A helical surface that mixes acidic and basic side chains with nonpolar ones poses a double problem: a binder has to cover the greasy patches without stripping water from charges it cannot pair. This site, on a four helix bundle protein from Saprospirales, also included a loop near the N terminus. The starting binder was an antibody Fv.

Target: MHLGIMEIFDPEKPYDLDKRIRAFVLEIFEFVEGLPNNSAGRNVRNQLVRCASSVGSNYRAARRGRSNKEYIAKLGICEEEGDESCYWLELCIDAKWNVEKKAEPLLKEANEITAIIVYLIKKAKGRL

Starting design: VH: EVQLVESGAEVKKPGASVKVSCKASGYDFDAGTTHWVRQAPGQRLEWMGWIFQYKGNKKYSQKFQDRVTITRDTSASTAYMELSSLRSEDTAIYYCARELVFIRKKSPGGRIYILDYWGQGTLVTVSS VL: QSALTQPASVSGSPGQSITISCTGTSSDIGDDDAVSWFQQHPGKAPKLMLYDDSKRPSGVSSRFSGSKSGNTASLTISGLQAEDEADYYCSSSKSASYWVFGGGTKLTVL

Computed backbone of the complex, before any changes:
Amino acid sequence: MHLGIMEIFDPEKPYDLDKRIRAFVLEIFEFVEGLPNNSAGRNVRNQLVRCASSVGSNYRAARRGRSNKEYIAKLGICEEEGDESCYWLELCIDAKWNVEKKAEPLLKEANEITAIIVYLIKKAKGRL
Amino acid sequence: EVQLVESGAEVKKPGASVKVSCKASGYDFDAGTTHWVRQAPGQRLEWMGWIFQYKGNKKYSQKFQDRVTITRDTSASTAYMELSSLRSEDTAIYYCARELVFIRKKSPGGRIYILDYWGQGTLVTVSS
Amino acid sequence: QSALTQPASVSGSPGQSITISCTGTSSDIGDDDAVSWFQQHPGKAPKLMLYDDSKRPSGVSSRFSGSKSGNTASLTISGLQAEDEADYYCSSSKSASYWVFGGGTKLTVL
């Protein structure tokens, strides 16, 4: 356990959010292995892996951006892909694939990551 | 500093409703999650539900789902819990609490949720 | 709903150590579940003392320590002081989708 005693998540620390997003992506990788092996299940698996991974890669790109405009643009992609992740997770629940015990916490996490990204965009635009 | 300030004590008759408010300060309320927990005299803490303020989505405990409504007003940084069809057994102190997310470095998907700050509590007395 | 099991009361003398247990099912306290501990003085809101089984928030004395083994979590208070007299609750949550509290333990300092 390498997190120090007393450390609390701070959404303004880029490395903390990167770690949180990475954990989410890896958990999505595990989750999709439980989806049905049919056309809908395979499609959801492919799309959910793609959009969750894209949140991670574009957040990393945002941190390495050369300008505030590039930072905001990359975060915009994170927001879109975060919202799309929510959509696919909602479909997993609505499809009644008996995965809601795992899907509901992931949906909550995807929503929270997306809200943090929106907050960062607002801050970067000076709207906070 | 983080603060949660709840509305004042209430006395209600059986069959009425009560709505308790929880005003937050010192953190990004919009990206947060607020929990409601009650404690009847001499009894354990009972989790009632949570609301994710950004999108307004919520989860209720099975015990209360037919009678509880949790809402928020993001412009006022305030969460609300309304309990209807009150009974004498609903006499309790009602707390709001802030959820915080903690990420373990050793476990991908190792998100931990804690209730780090609590309101002062609102006593609701149900008597005839 | 299920509840975590705690002893109803424990007692100790100033300067001693005591341990409060918190036991659940594997679904409530499994390998991936994190246990929190709360201290509650009369008339006050609960205060978070430990999280993630053993971690202390800022401002909490190192006299408070925690562990988890199997489906049982433990809170240990060393060097007991009069102000430690309070009710103590454990809780478990995997992702905040479902929260379970223990029945509480009254600690008396003799």

Nothing was measured at the bench, and all structures and outcomes here came from a structure prediction model. Numbering is sequential along each chain, with binder residues marked VH or VL.

## Variant 1: VH Y54E and I103V

VH Y54 lay against target A115 and V118, and VH I103 against target K19 and R20. Together these mutations are expected to reduce affinity, so the starting design stayed. The variant could not be placed reliably on the target. Lost nonpolar contact was a plausible cause, but neither mutation could be blamed individually.

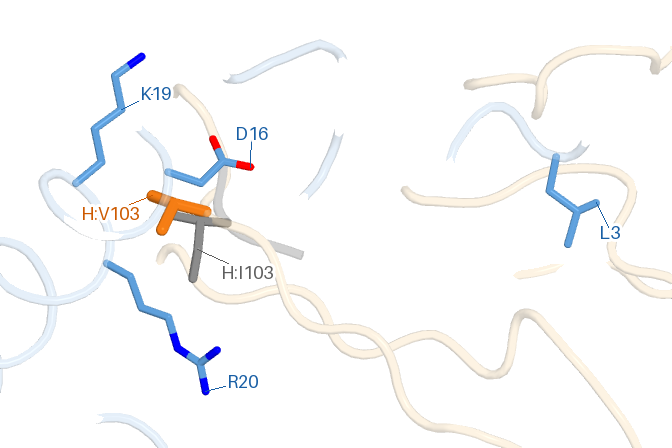
VH I103V near target L3, D16, K19 and R20, with the old side chain gray, the new one orange and target residues blue. Dashes in these pictures mark polar contacts in a single prediction; some don't hold up in repeat predictions, and the text doesn't count them.

## Variant 2: VH F102Q and R104N

VH F102 rested on target E7, while VH R104 had no consistent partner. Affinity is expected to be about the same, and the pair was dropped. Neither new side chain held a contact. Elsewhere, VL S97 gained a hydrogen bond to target E104 and VH F52 left target A115, changes that may have offset each other.

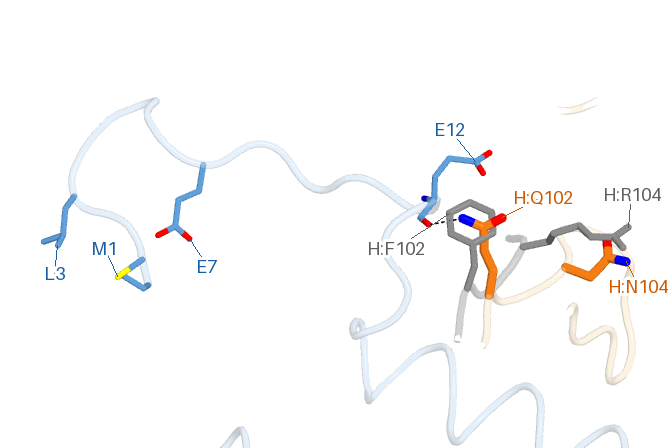
VH F102Q and R104N with target M1, L3, E7 and E12.

## Variant 3: VH I103Y

Tyrosine replaced the isoleucine lying against target K19 and R20. Little change in affinity is expected, and isoleucine stayed. The ring met target A23 in a shifted pose, while VH V101 lost target R20, apparently an even trade.

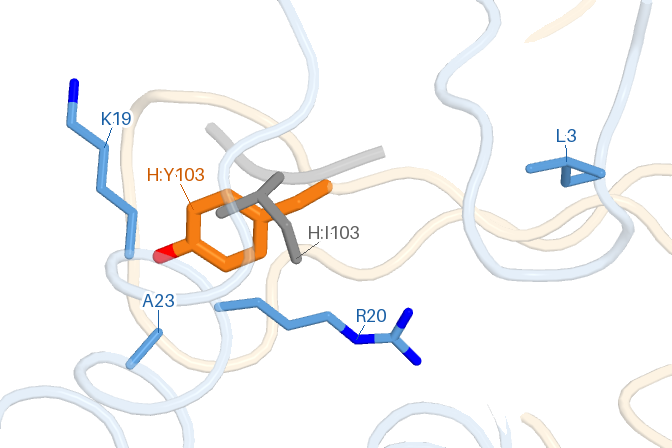
VH I103Y with target L3, K19, R20 and A23.

## Variant 4: VH P108W

VH P108 sat against target L26. The tryptophan variant is expected to bind about as well, and was not kept. The large ring only grazed target E27, suggesting that it found no pocket to fill.

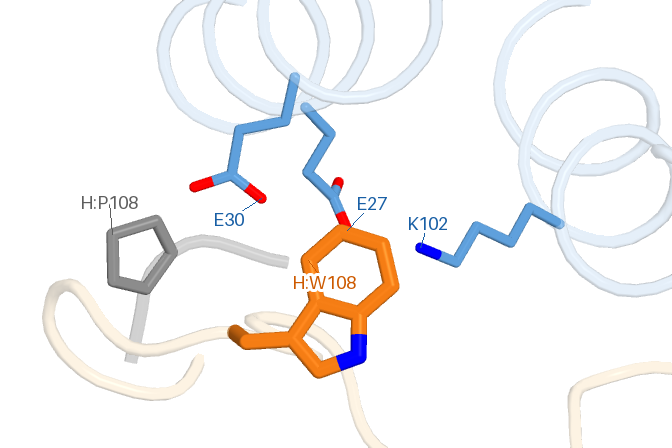
VH P108W near target E27, E30 and K102, with the old binder superposed on the new pose.

## Variant 5: VH G32Y

VH G32, in CDR-H1, made no lasting contact with the target. Tyrosine is expected to enhance affinity, and this became the best design so far. The ring just brushed target P11, and VL A96 settled against target K108. These modest contacts did not fully explain the gain; replacing a flexible glycine may also have steadied the loop.

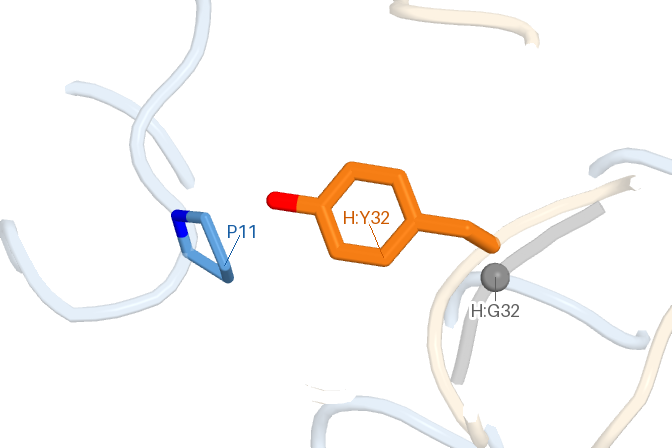
VH G32Y beside target P11.

## Variant 6: VH D116G and Y117F

In the design carrying VH Y32, VH D116 touched target L3, and VH Y117 hydrogen bonded to the backbone of target M1. The two mutations are expected to leave affinity much as it was, and were set aside. Both contacts disappeared, as did that of VH F102 with target I8, but a new hydrogen bond from VH Y113 to target E109 perhaps compensated.

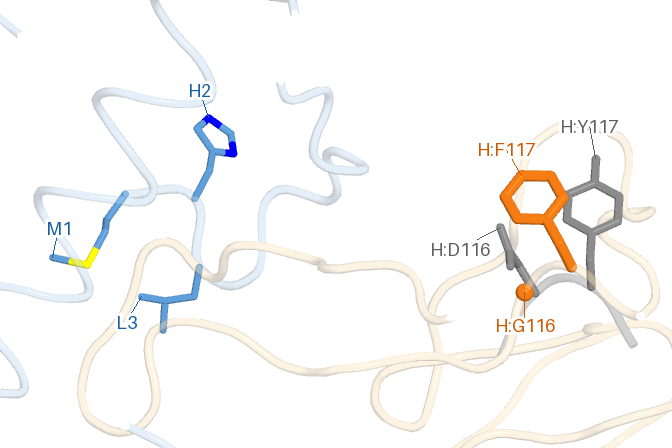
VH D116G and Y117F with target M1, H2 and L3.

## Variant 7: VL S97K

VL S97 lightly touched target E104 and P105. The lysine variant is expected to be a weaker binder, so serine stayed. Lysine skimmed target K101, the pose moved, and VH V101 lost its backbone hydrogen bond with target F9. Repulsion between the lysines may have contributed to that displacement.

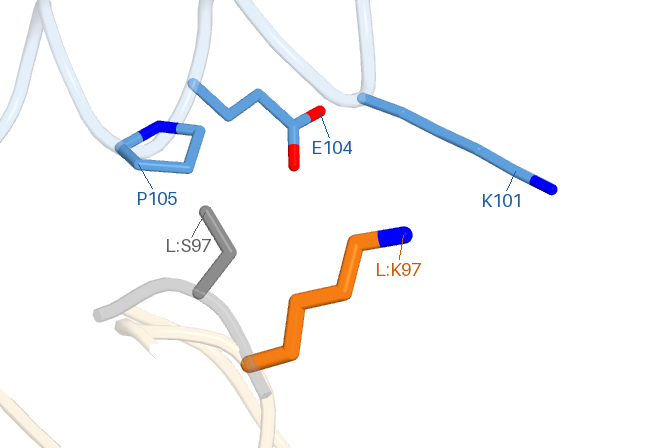
VL S97K with target K101, E104 and P105.

## Variant 8: VH P108V

In the best design so far, VH P108 had no stable partner. No appreciable effect on affinity is expected from valine, which was not adopted. It made only glancing contact with target E27 and E30, again suggesting a peripheral position.

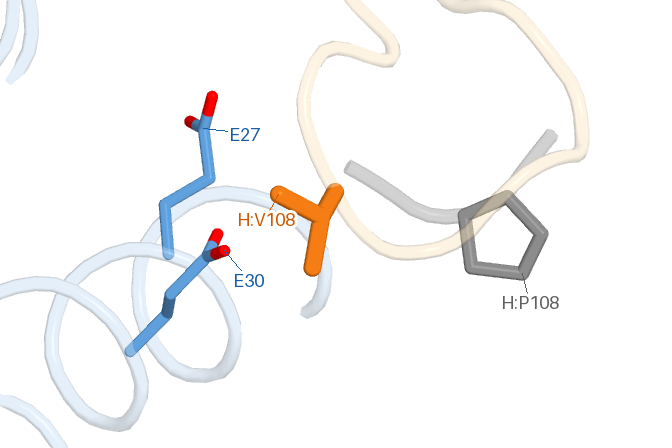
VH P108V near target E27 and E30, with the old binder overlaid on the new pose.

## Variant 9: VH K55R and VL A96K

VH K55 formed a salt bridge with target D83 and lay against target N111, hydrogen bonding to it. VL A96 rested on target K108. The combination is expected to reduce affinity and was discarded. Arginine preserved the old contacts and added target T114, whereas VL K96 lost target K108 and scarcely reached target P105. Placing lysine near a target lysine seemed the likelier cause, though neither mutation was tried alone.

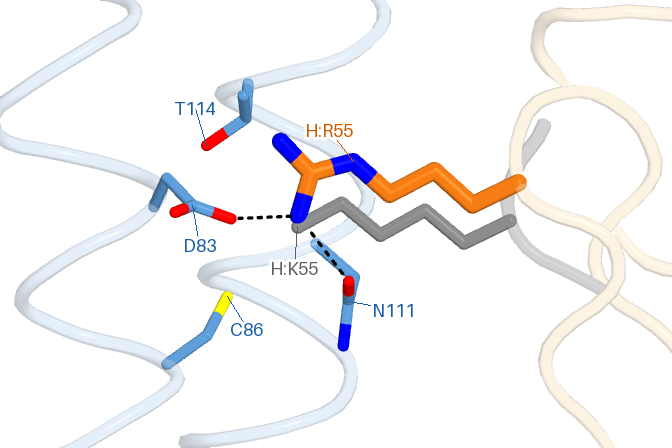
VH K55R with target D83, C86, N111 and T114.

## Variant 10: VH I103L

VH I103 now leaned on target R20. With leucine, essentially unchanged affinity is expected, and the best design so far stood. Leucine met the same arginine, as suited a swap between nonpolar isomers.

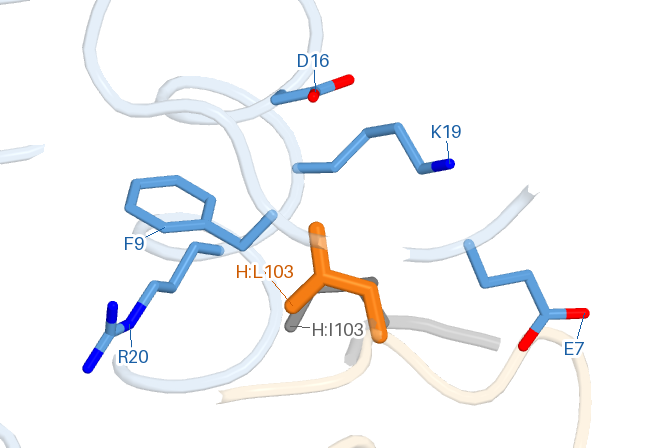
VH I103L with target E7, F9, D16, K19 and R20.

## Variant 11: VH A31I and I103L

VH A31 only just reached target I116, and VH I103 lay on target R20. This variant is expected to be a much stronger binder, and both mutations were carried forward. VH I31 nestled among target P11, A115, I116 and Y119. VH L103 contacted target F9 and R20 and made a backbone hydrogen bond with target E7. Since leucine alone had been neutral, the gain probably came from isoleucine filling a hydrophobic patch too large for alanine, although the two may have cooperated.

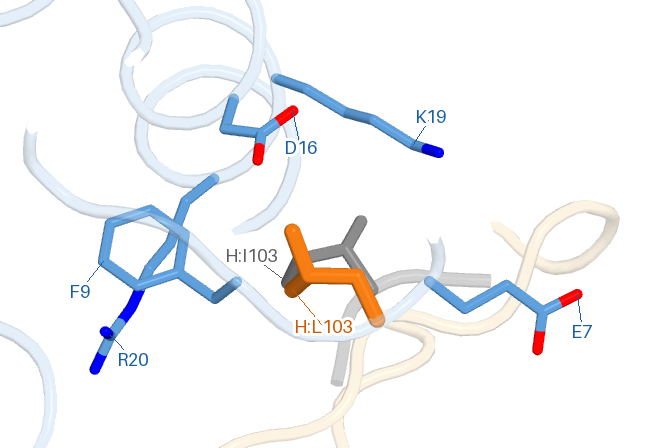
VH I103L in the double mutant, with target E7, F9, D16, K19 and R20.

## Variant 12: VL K55E

VL K55 had no persistent target contact. Reversing its charge is expected to make little difference to affinity, and lysine was retained. Glutamate found no partner either. The pose shifted, separating VH I31 from target P11 and VH L100 from target I8, and the contacts did not explain why this cost so little.

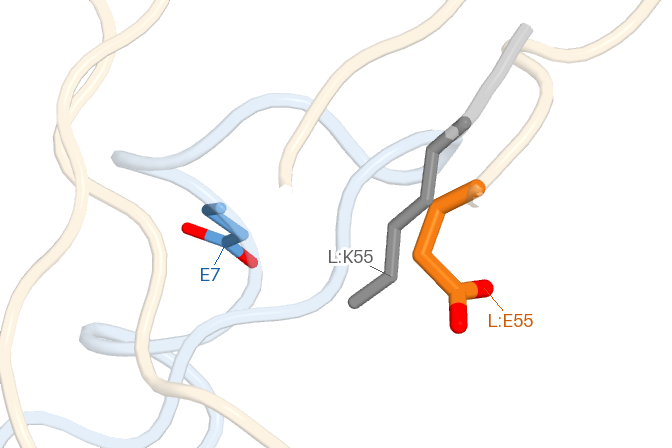
VL K55E with target E7.

## Variant 13: VH R111S

VH R111 formed salt bridges with target E27 and E109 and lay along the latter. Serine is expected to reduce affinity sharply, and was rejected. No dependable binding pose emerged. A short, neutral side chain could not span two carboxylates, so the mutation probably removed an electrostatic anchor.

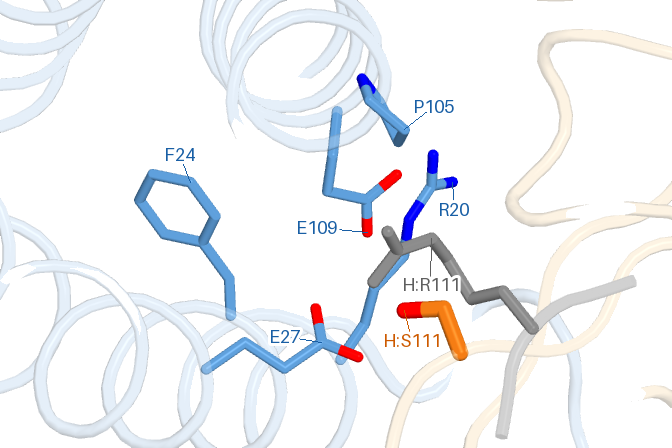
VH R111S with target R20, F24, E27, P105 and E109.

## Variant 14: VH F102V

VH F102 by now contacted target L3, E7 and I8. Valine is expected to enhance affinity, and it was kept. It touched only target I8, but neighbouring VH V101 gained contact with target F9. A smaller, beta-branched residue may have favored an extended backbone and let CDR-H3 fit the target loop more closely.

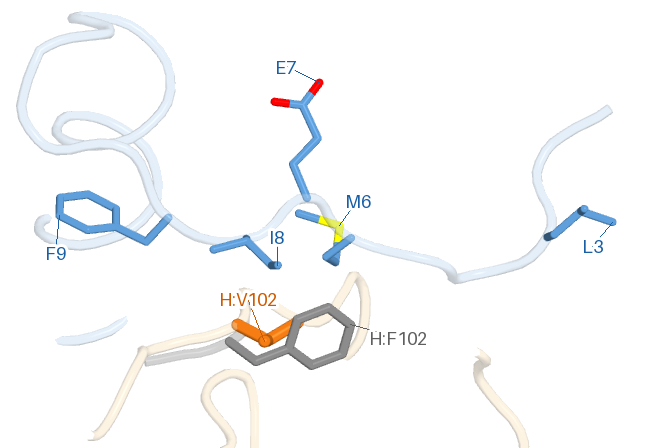
VH F102V with target L3, M6, E7, I8 and F9.

## The resulting design

The best design overall carried VH A31I, G32Y, F102V and I103L. Its interface was modelled with confidence, and it is expected to be a far stronger binder than the starting Fv.

Final design: VH: EVQLVESGAEVKKPGASVKVSCKASGYDFDIYTTHWVRQAPGQRLEWMGWIFQYKGNKKYSQKFQDRVTITRDTSASTAYMELSSLRSEDTAIYYCARELVVLRKKSPGGRIYILDYWGQGTLVTVSS VL: QSALTQPASVSGSPGQSITISCTGTSSDIGDDDAVSWFQQHPGKAPKLMLYDDSKRPSGVSSRFSGSKSGNTASLTISGLQAEDEADYYCSSSKSASYWVFGGGTKLTVL

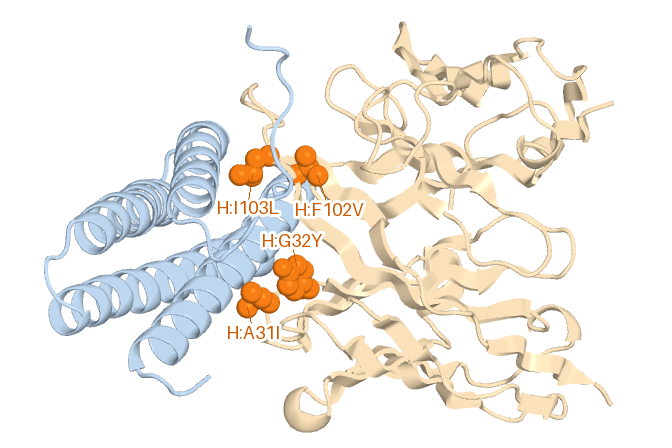
The final complex, with the target pale blue, the binder pale orange and the mutated side chains as orange spheres.

The predictions favored a substantial aliphatic side chain at VH 31, between target P11 and the helix bearing A115, I116 and Y119, with tyrosine over glycine at VH 32. Along the target loop they favored aliphatic residues at VH 101 to 103, with compact valine in the middle and its neighbours bonding to the backbone of target F9 and E7.

The clearest charge preference was for arginine at VH 111, between target E27 and E109. Salt bridges from VH K59 to target E104 and VH E99 to target K108 persisted but were never probed, and the case for an aromatic at VH 54 rested on a double mutation. The predictions argued against trimming VH R111 to serine and against lysine at VL 97, and possibly VL 96, near the target's own lysines. Extra aromatic bulk at VH 103 or 108 brought no predicted benefit.